# Swapping side chains on a nanobody against a SprT-like protein

The target is a SprT-like domain-containing protein from Mesorhizobium sp.

Target sequence: MAMAGKNDAEWNPPARFDHAYTGQLTVRYLPQKKVVAACAKLFAEYKVATRSSFTQRGCSAITGKTTYTVIVIDKTFGLATPKAVLRHEIGHCNGWSASHPD

Starting nanobody, numbered sequentially along the chain: QVQLVETGGGLVQAGGSLRLSCATSGFLEDVISAGWYRQAPGKERELVASILLGEVIHYADSVKGRFTISRDNAKNTISLEMNSLKPDDTAVYYCNIQTLTREYRNNWGQGTQVTVSS

This is the structural model for those sequences.
Amino acid sequence: MAMAGKNDAEWNPPARFDHAYTGQLTVRYLPQKKVVAACAKLFAEYKVATRSSFTQRGCSAITGKTTYTVIVIDKTFGLATPKAVLRHEIGHCNGWSASHPD
Amino acid sequence: QVQLVETGGGLVQAGGSLRLSCATSGFLEDVISAGWYRQAPGKERELVASILLGEVIHYADSVKGRFTISRDNAKNTISLEMNSLKPDDTAVYYCNIQTLTREYRNNWGQGTQVTVSS
């Protein structure tokens, strides 16, 4: 059985974004059933437009001068582990586009 | 709660080497990243090298091939081996560890001066 955590490479940002975020993070781990609503609320409050299937797993938005809020599933969902989701969202904090081009 | 102490800075001739060490005190849980940053006079602080989520090693383009970051979990240290040093590497170097237990914490050392003379 192929399960999440085997290899999360499909979720990983390009190398130029795949590094520590230099500002502040607020990280919330939530059950998947709460993530979609939490992300919708976050995006509405900070006026972020998004239509990505990845938001079922997590999201990020700038919420202060150099602060990003990152919401992450607390258990594997759709083959994405919480660790893979956090890494993915940190890529967005570092400038990776929400459309996920290379 | 976490204290970071950098050592190993100093004055070195161009082409020389230094090894910076960051000793961590206190218990480290849920480390998001560990890394080295530097700030030269009149410049913004920049990321030099990082280990993200215990597995992704990243170097600034200006130091690739010359610097090596490593982490020794048994000794709770993060090291930066710096070879082929250039005057442009002159800066205060800071150790940083980002942790998440119940809330995010961004932990910085006080910095160590590296001066590279020609």

All structures and binding effects here are computed rather than measured, and they could be mistaken.

## Variant 1: S50Q, L53R, L100Y, N106R

These swaps bring a large loss of predicted affinity. In the starting nanobody, our first reference, L53 lies against target K83 and R87 and hydrogen-bonds to K83 through its backbone. Binder L100 rests on target V27 and Y29. The variant has no reliable docked position. Arginine at 53 may be repelled by its positive neighbors, but any of the swaps could contribute.

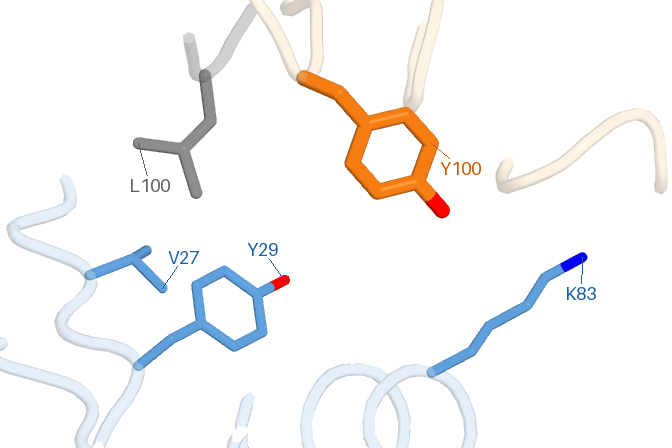
L100Y near target V27, Y29 and K83, overlaid on the earlier pose, with the old side chain gray, the new one orange and target residues blue. The close-ups each come from a single predicted structure, whose polar contacts are dashed; the text follows the consensus of the predictions, so the two can differ.

## Variant 2: E29D, L100F

Built from the starting design, this variant is predicted to be the stronger binder. F100 keeps contact with target Y29 and trades V27 for L86, while binder Q98 gains a hydrogen bond to the target's G23 backbone. Binder position 29 makes no steady contact either way. The ring's hydrophobic fit is a plausible cause, though the swaps are not separated. Both carry forward into the new reference.

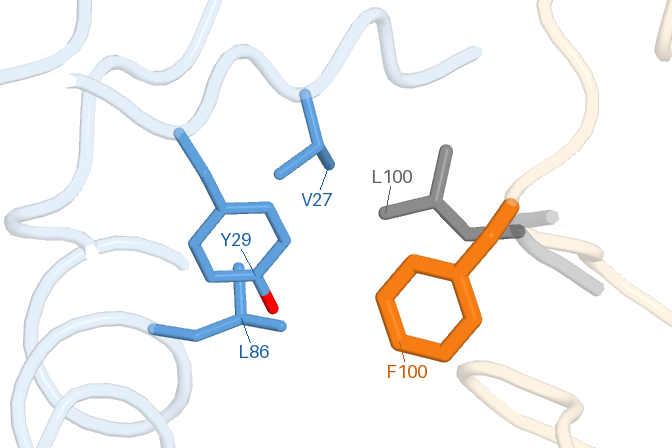
L100F with target V27, Y29 and L86.

## Variant 3: L53W, E55L, H58R, Q98I

The short version: likely much worse binding. The model cannot place this variant with confidence. Leucine cannot form binder E55's salt bridge to target K83, and isoleucine lacks the amide that Q98 offers the target backbone. Those missing polar groups may matter, as may the bulk at 53 or the arginine beside target H19.

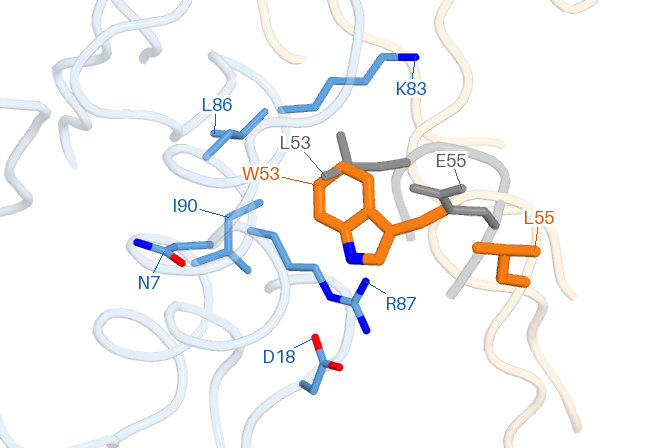
L53W and E55L with target D18, K83, L86, R87 and I90.

## Variant 4: S33Y, L52R, E55I, R105H

The predicted outcome is a large loss of binding. In the reference, small S33 touches target A20, and L52 sits against target H19 and I90. The variant enlarges both, puts a charge at a hydrophobic contact and removes the salt bridge at 55. Any of these might explain why no dependable binding mode emerges.

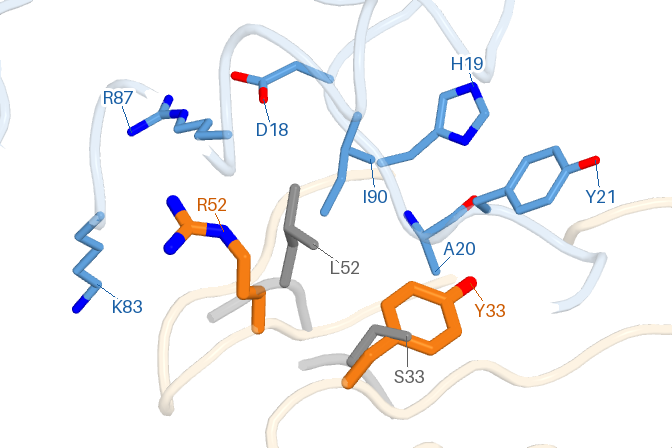
L52R and S33Y overlaid on the earlier pose, near target H19, A20, Y21 and I90.

## Variant 5: Q98E, Y104F

This pair lowers predicted affinity. E98 still touches target L25 but loses the hydrogen bond to the G23 backbone. Glutamine can donate a hydrogen bond and charged glutamate cannot, which may account for the loss. Binder position 104 has no steady contact with either ring.

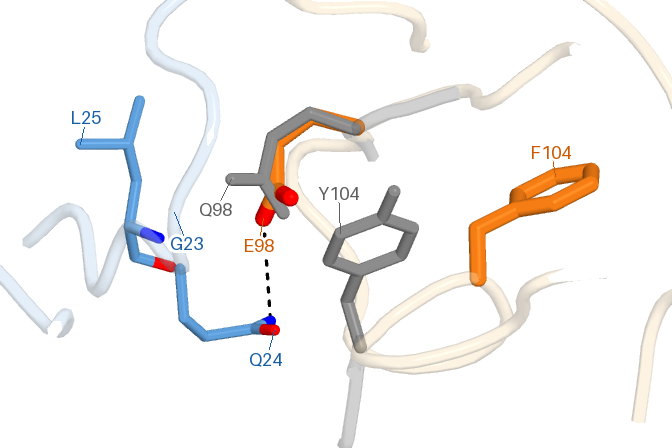
Q98E and Y104F with target G23, Q24 and L25.

## Variant 6: D30N, F100L

Compared with the reference, this is predicted to be the weaker binder. L100 returns to target V27 and Y29, giving up L86. Binder Q98 bonds to the target's Y21 backbone and binder Y104 reaches L25, but binder I32, S33 and S50 lose their hold on target L25 and A20. Since position 30 makes no steady contact, the leucine seems the likelier source of this rearrangement.

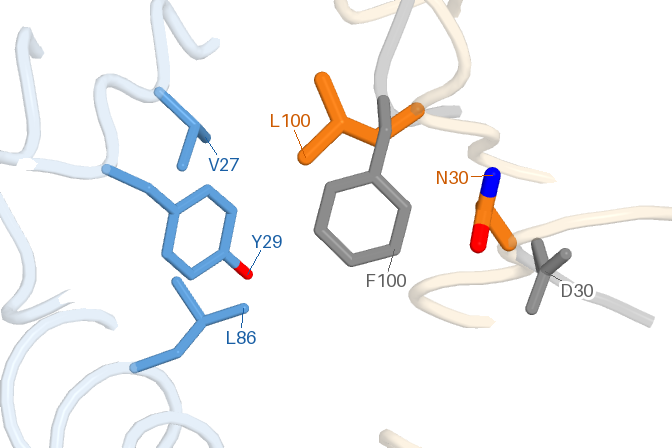
F100L and D30N, shown with target V27, Y29 and L86.

## Variant 7: L53M, H58R, R105Y, N106S

In short, binding is likely much worse, and the docking becomes uncertain. In the reference, H58 contacts target H19, and N106 hydrogen-bonds to the backbone of target T22 and G23. Serine may be too short to do the same. Methionine keeps position 53 hydrophobic, but its effect cannot be separated from the rest.

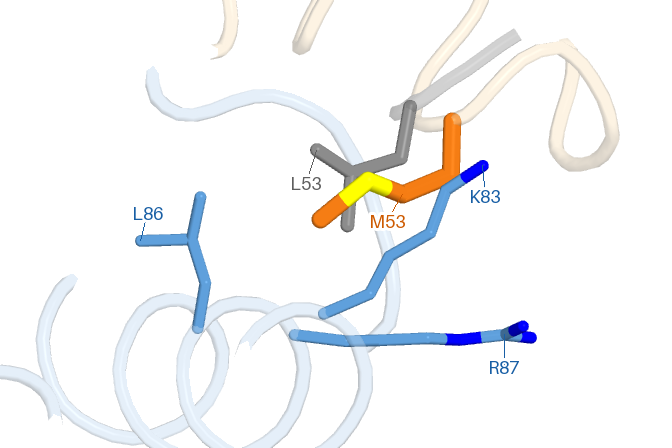
L53M with target K83, L86 and R87.

## Variant 8: I32T, L53F, R105D, N106Y

The computed result is a steep drop in binding, with no trustworthy complex to inspect. Threonine makes binder I32's contact with target L25 more polar, while rings replace both L53 and the hydrogen-bonding N106. Disturbing several separate footholds may be more than this interface tolerates.

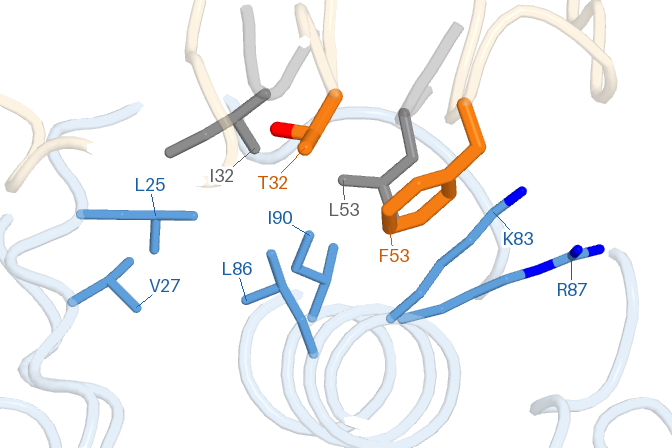
L53F and I32T with target L25, V27, K83, L86 and R87.

## Variant 9: S33W, L53R

Predicted affinity falls sharply with this pair, and the nanobody's placement is again unresolved. Tryptophan may crowd target A20, where serine fitted. Arginine at 53 once more brings positive charge toward target K83 and R87. Either could be enough.

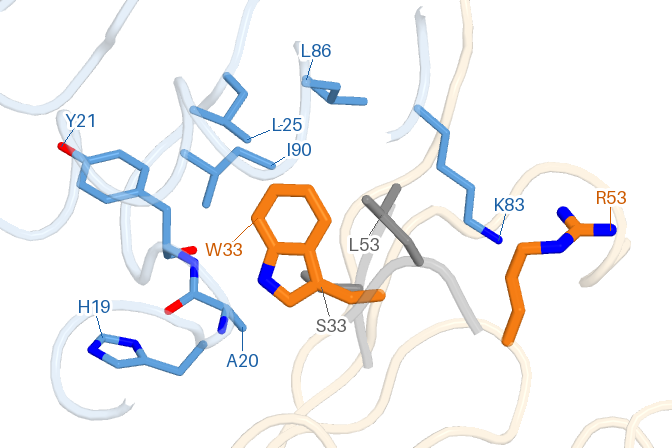
S33W and L53R overlaid on the earlier pose, near target H19, A20, Y21 and K83.

## Variant 10: L52M, V56Y

This variant is modelled as a much weaker binder than the reference. M52 keeps target H19 and I90 and adds D18 and A20. Y56 keeps target R87 and adds K83, and binder F100 reaches target V27. The contacts do not explain the loss, a reminder that touching more of the target need not mean fitting it better.

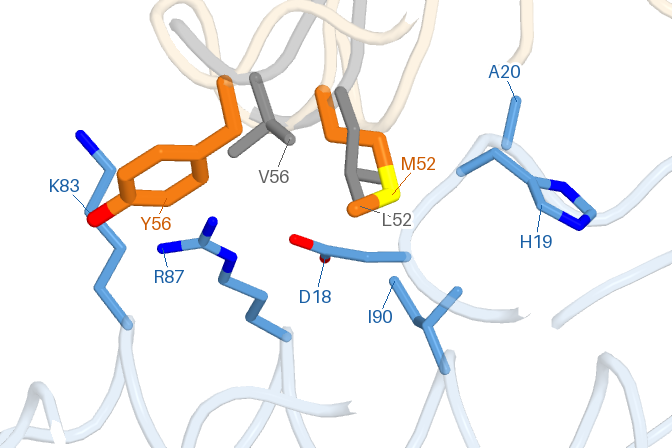
L52M and V56Y with target D18, H19, A20, K83, R87 and I90.

## Variant 11: V56T, T101L, Y104Q, R105K

The short version: likely worse binding. Threonine is about the size of valine, so T56 stays against target R87 and adds a hydrogen bond to it. The other swapped residues make little or no contact. Nothing here clearly explains the decline, and the new bond is not enough to prevent it.

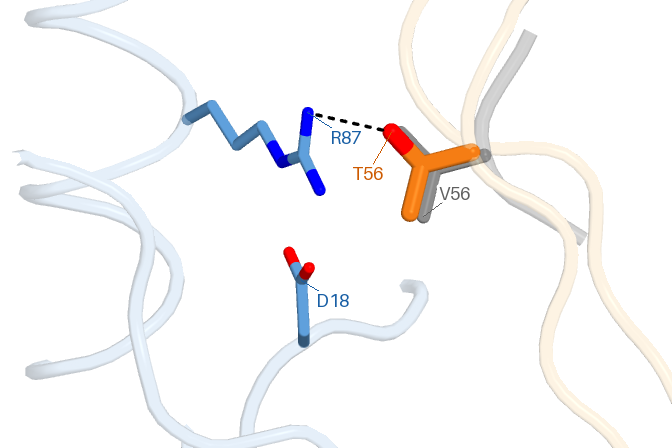
V56T with target D18 and R87.

## Variant 12: H58Y, F100W

The predicted outcome is a loss of binding. Y58 meets target H19 as the histidine did. W100 keeps target Y29 but loses L86, and binder I32 lets go of target L25. Tryptophan may be too large to sit as phenylalanine does, although the swap at 58 could also contribute.

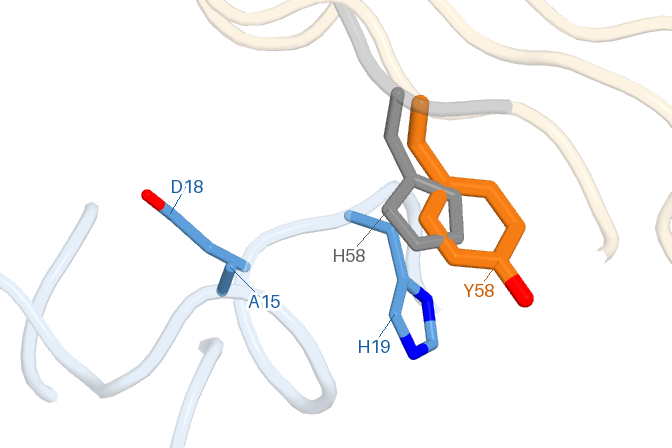
H58Y with target A15, D18 and H19.

## Variant 13: L28I, F100L

These swaps reduce predicted affinity. Binder position 28 has no steady contact before or after. Much as in variant 6, L100 trades target L86 for V27, binder Y104 moves onto target Q24 and L25, and binder I32, S33 and S50 lose contacts. The repetition suggests that position 100 influences how the surrounding loops sit.

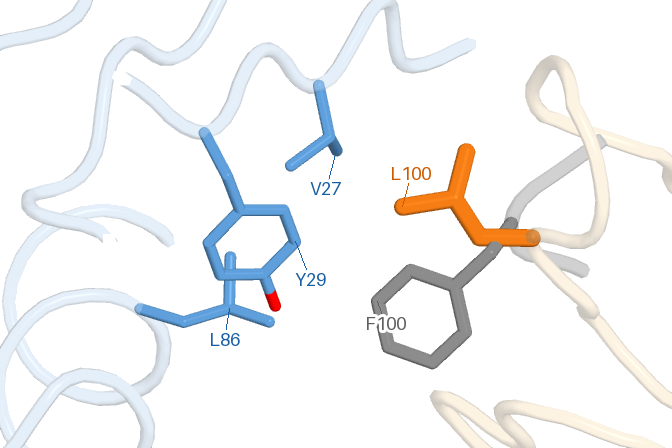
F100L with target V27, Y29 and L86.

## Variant 14: L53F, Q98W

Built on the reference, this is predicted to be a far weaker binder, with no convincing docked arrangement. Rings replace both the leucine against target K83 and R87 and the glutamine bonded to the target's G23 backbone. Crowding at either site, or loss of that bond, could be responsible.

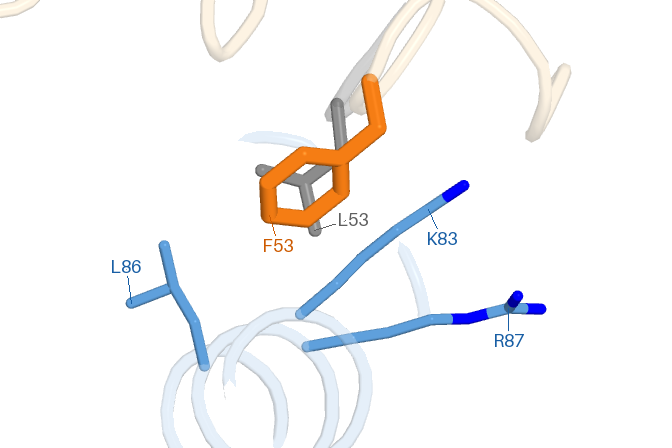
L53F with target K83, L86 and R87.

## Variant 15: V56T, F100P, Y104Q, R105K

In brief, binding is likely worse. P100 keeps target Y29 and forms a backbone-to-backbone hydrogen bond with V27, but leaves L86. T56 bonds to target R87, and the backbone of Q104 to target Q24. Losing the ring may outweigh these gains, but the other three swaps also appear in variant 11, so proline cannot be singled out.

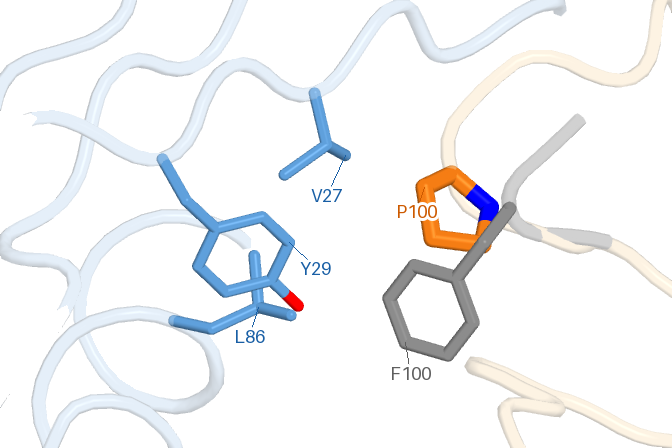
F100P with target V27, Y29 and L86.

## Variant 16: S33M, E55S

The expected outcome is a loss of binding. M33 extends beyond target A20 to Y21 and L25. Binder I32 loses L25, and binder Q98 shifts its backbone partner from target G23 to L25. Meanwhile, S55 makes no steady contact, so the salt bridge to target K83 is gone. Both the lost charge pair and the reshuffling are plausible costs.

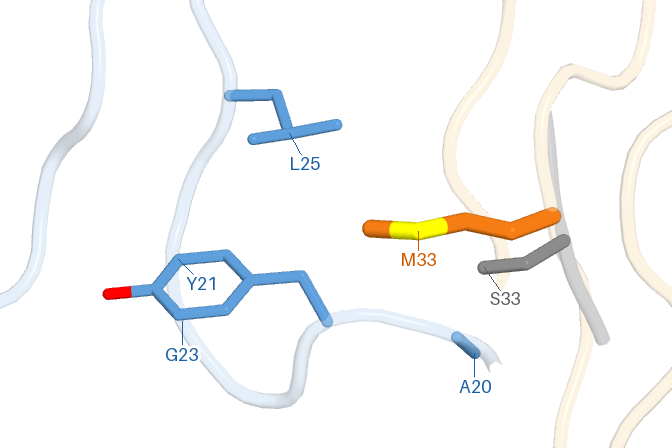
S33M with target A20, Y21, G23 and L25.

## Variant 17: L52F, F100Y

This pair gives a large loss of predicted affinity, and the nanobody shifts on the target. F52 adds target D18 and A20 to the leucine's contacts, while Y100 trades target Y29 and L86 for V27. Binder H58 gains a bond to the target's D18 backbone, but binder I32, S33 and Y37 all lose contacts. The added bulk may push the nanobody out of its seat.

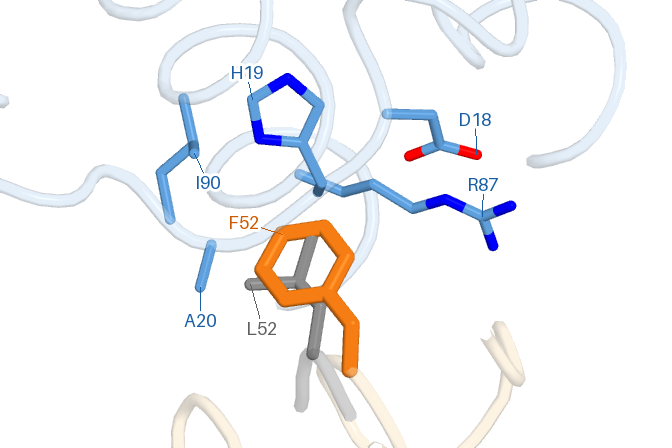
L52F with target D18, H19, A20, R87 and I90.

## Variant 18: D30N, F100L, Y104F, R105K

Set against the reference, this is predicted to be the stronger binder. L100 sits on target V27 and Y29, and binder Q98 bonds to the target's Y21 backbone, while binder I32, S33 and S50 give up packing contacts. F104 rests against target Q24 and L25 and bonds to Q24 through its backbone. N30 and K105 make no steady contact.

Variant 6 had the first two swaps and lost ground, so Y104F, R105K or both appear to make the difference. F104 made no steady contact alongside F100 in variant 5, which suggests that it needs the loop arrangement seen with L100. All four swaps carry forward into the new reference.

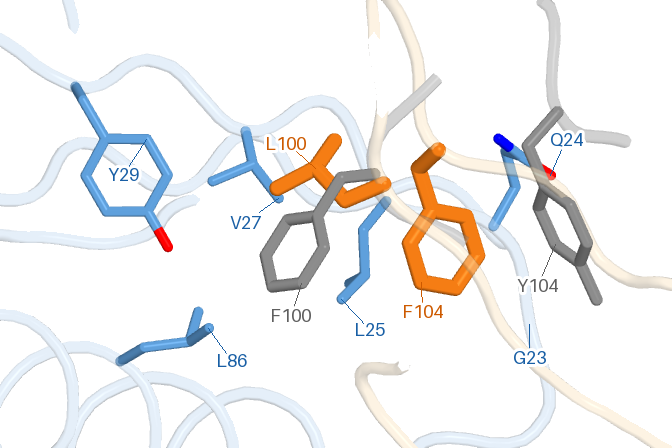
F100L and Y104F with target Q24, L25, V27, Y29 and L86.

## Variant 19: S50Q, L53I, Q98K, L100A

The short version: likely much worse binding, with no well-defined complex. In the reference, S50 and Q98 hydrogen-bond to the backbone of target A20 and Y21, and longer side chains may not fit there. Alanine removes most of the side chain covering target V27 and Y29. With those changes present, the subtler L53I cannot be judged alone.

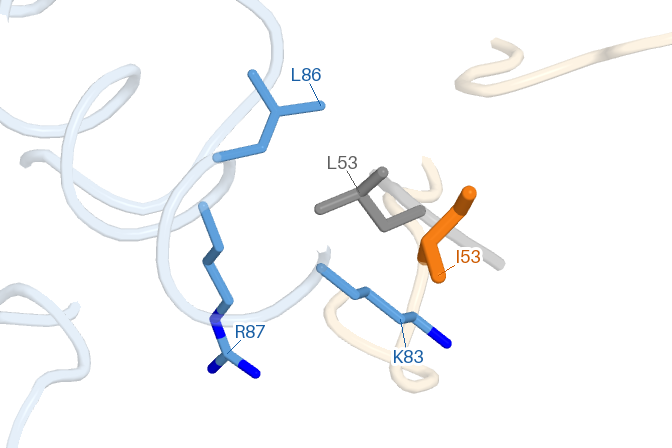
L53I overlaid on the earlier pose, near target K83, L86 and R87.

## The final design

Variant 18 is the best overall, with a confidently modelled interface and much better predicted binding than the start. Position 100 is back to leucine, leaving E29D, D30N, Y104F and R105K as the net changes.

Final sequence: QVQLVETGGGLVQAGGSLRLSCATSGFLDNVISAGWYRQAPGKERELVASILLGEVIHYADSVKGRFTISRDNAKNTISLEMNSLKPDDTAVYYCNIQTLTREFKNNWGQGTQVTVSS

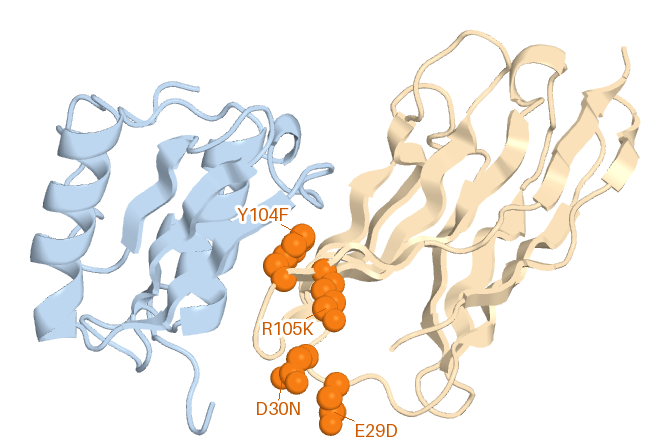
The final complex, with the target pale blue, the binder pale orange and side chains that differ from the start as orange spheres.

## What this target wants

Along the target's helix, the predictions favor keeping CDR2 as it is: L52 against target H19 and I90, L53 against K83 and R87, compact V56 beside D18 and R87, and acidic E55 pairing with both positive residues. Every variant that changed 52 or 53 fared much worse, though always with other swaps present.

Along the target's loop from H19 to G23, they favor small or amide side chains that bond to exposed backbone: binder S50, Q98 and N106. Binder L47 and H58 cover target H19, and binder Y37 covers T22.

On the target's strand from Q24 to Y29, they favor hydrophobic CDR3 residues chosen together. Phenylalanine at 100 does well with Y104, but the best combination has L100 and F104, accompanied by K105.

The predictions argue against bulk at binder positions 33, 52 and 53, positive charge facing target K83 and R87, and removing E55's charge or Q98's amide. Extra contacts alone are a poor guide to predicted affinity on this target.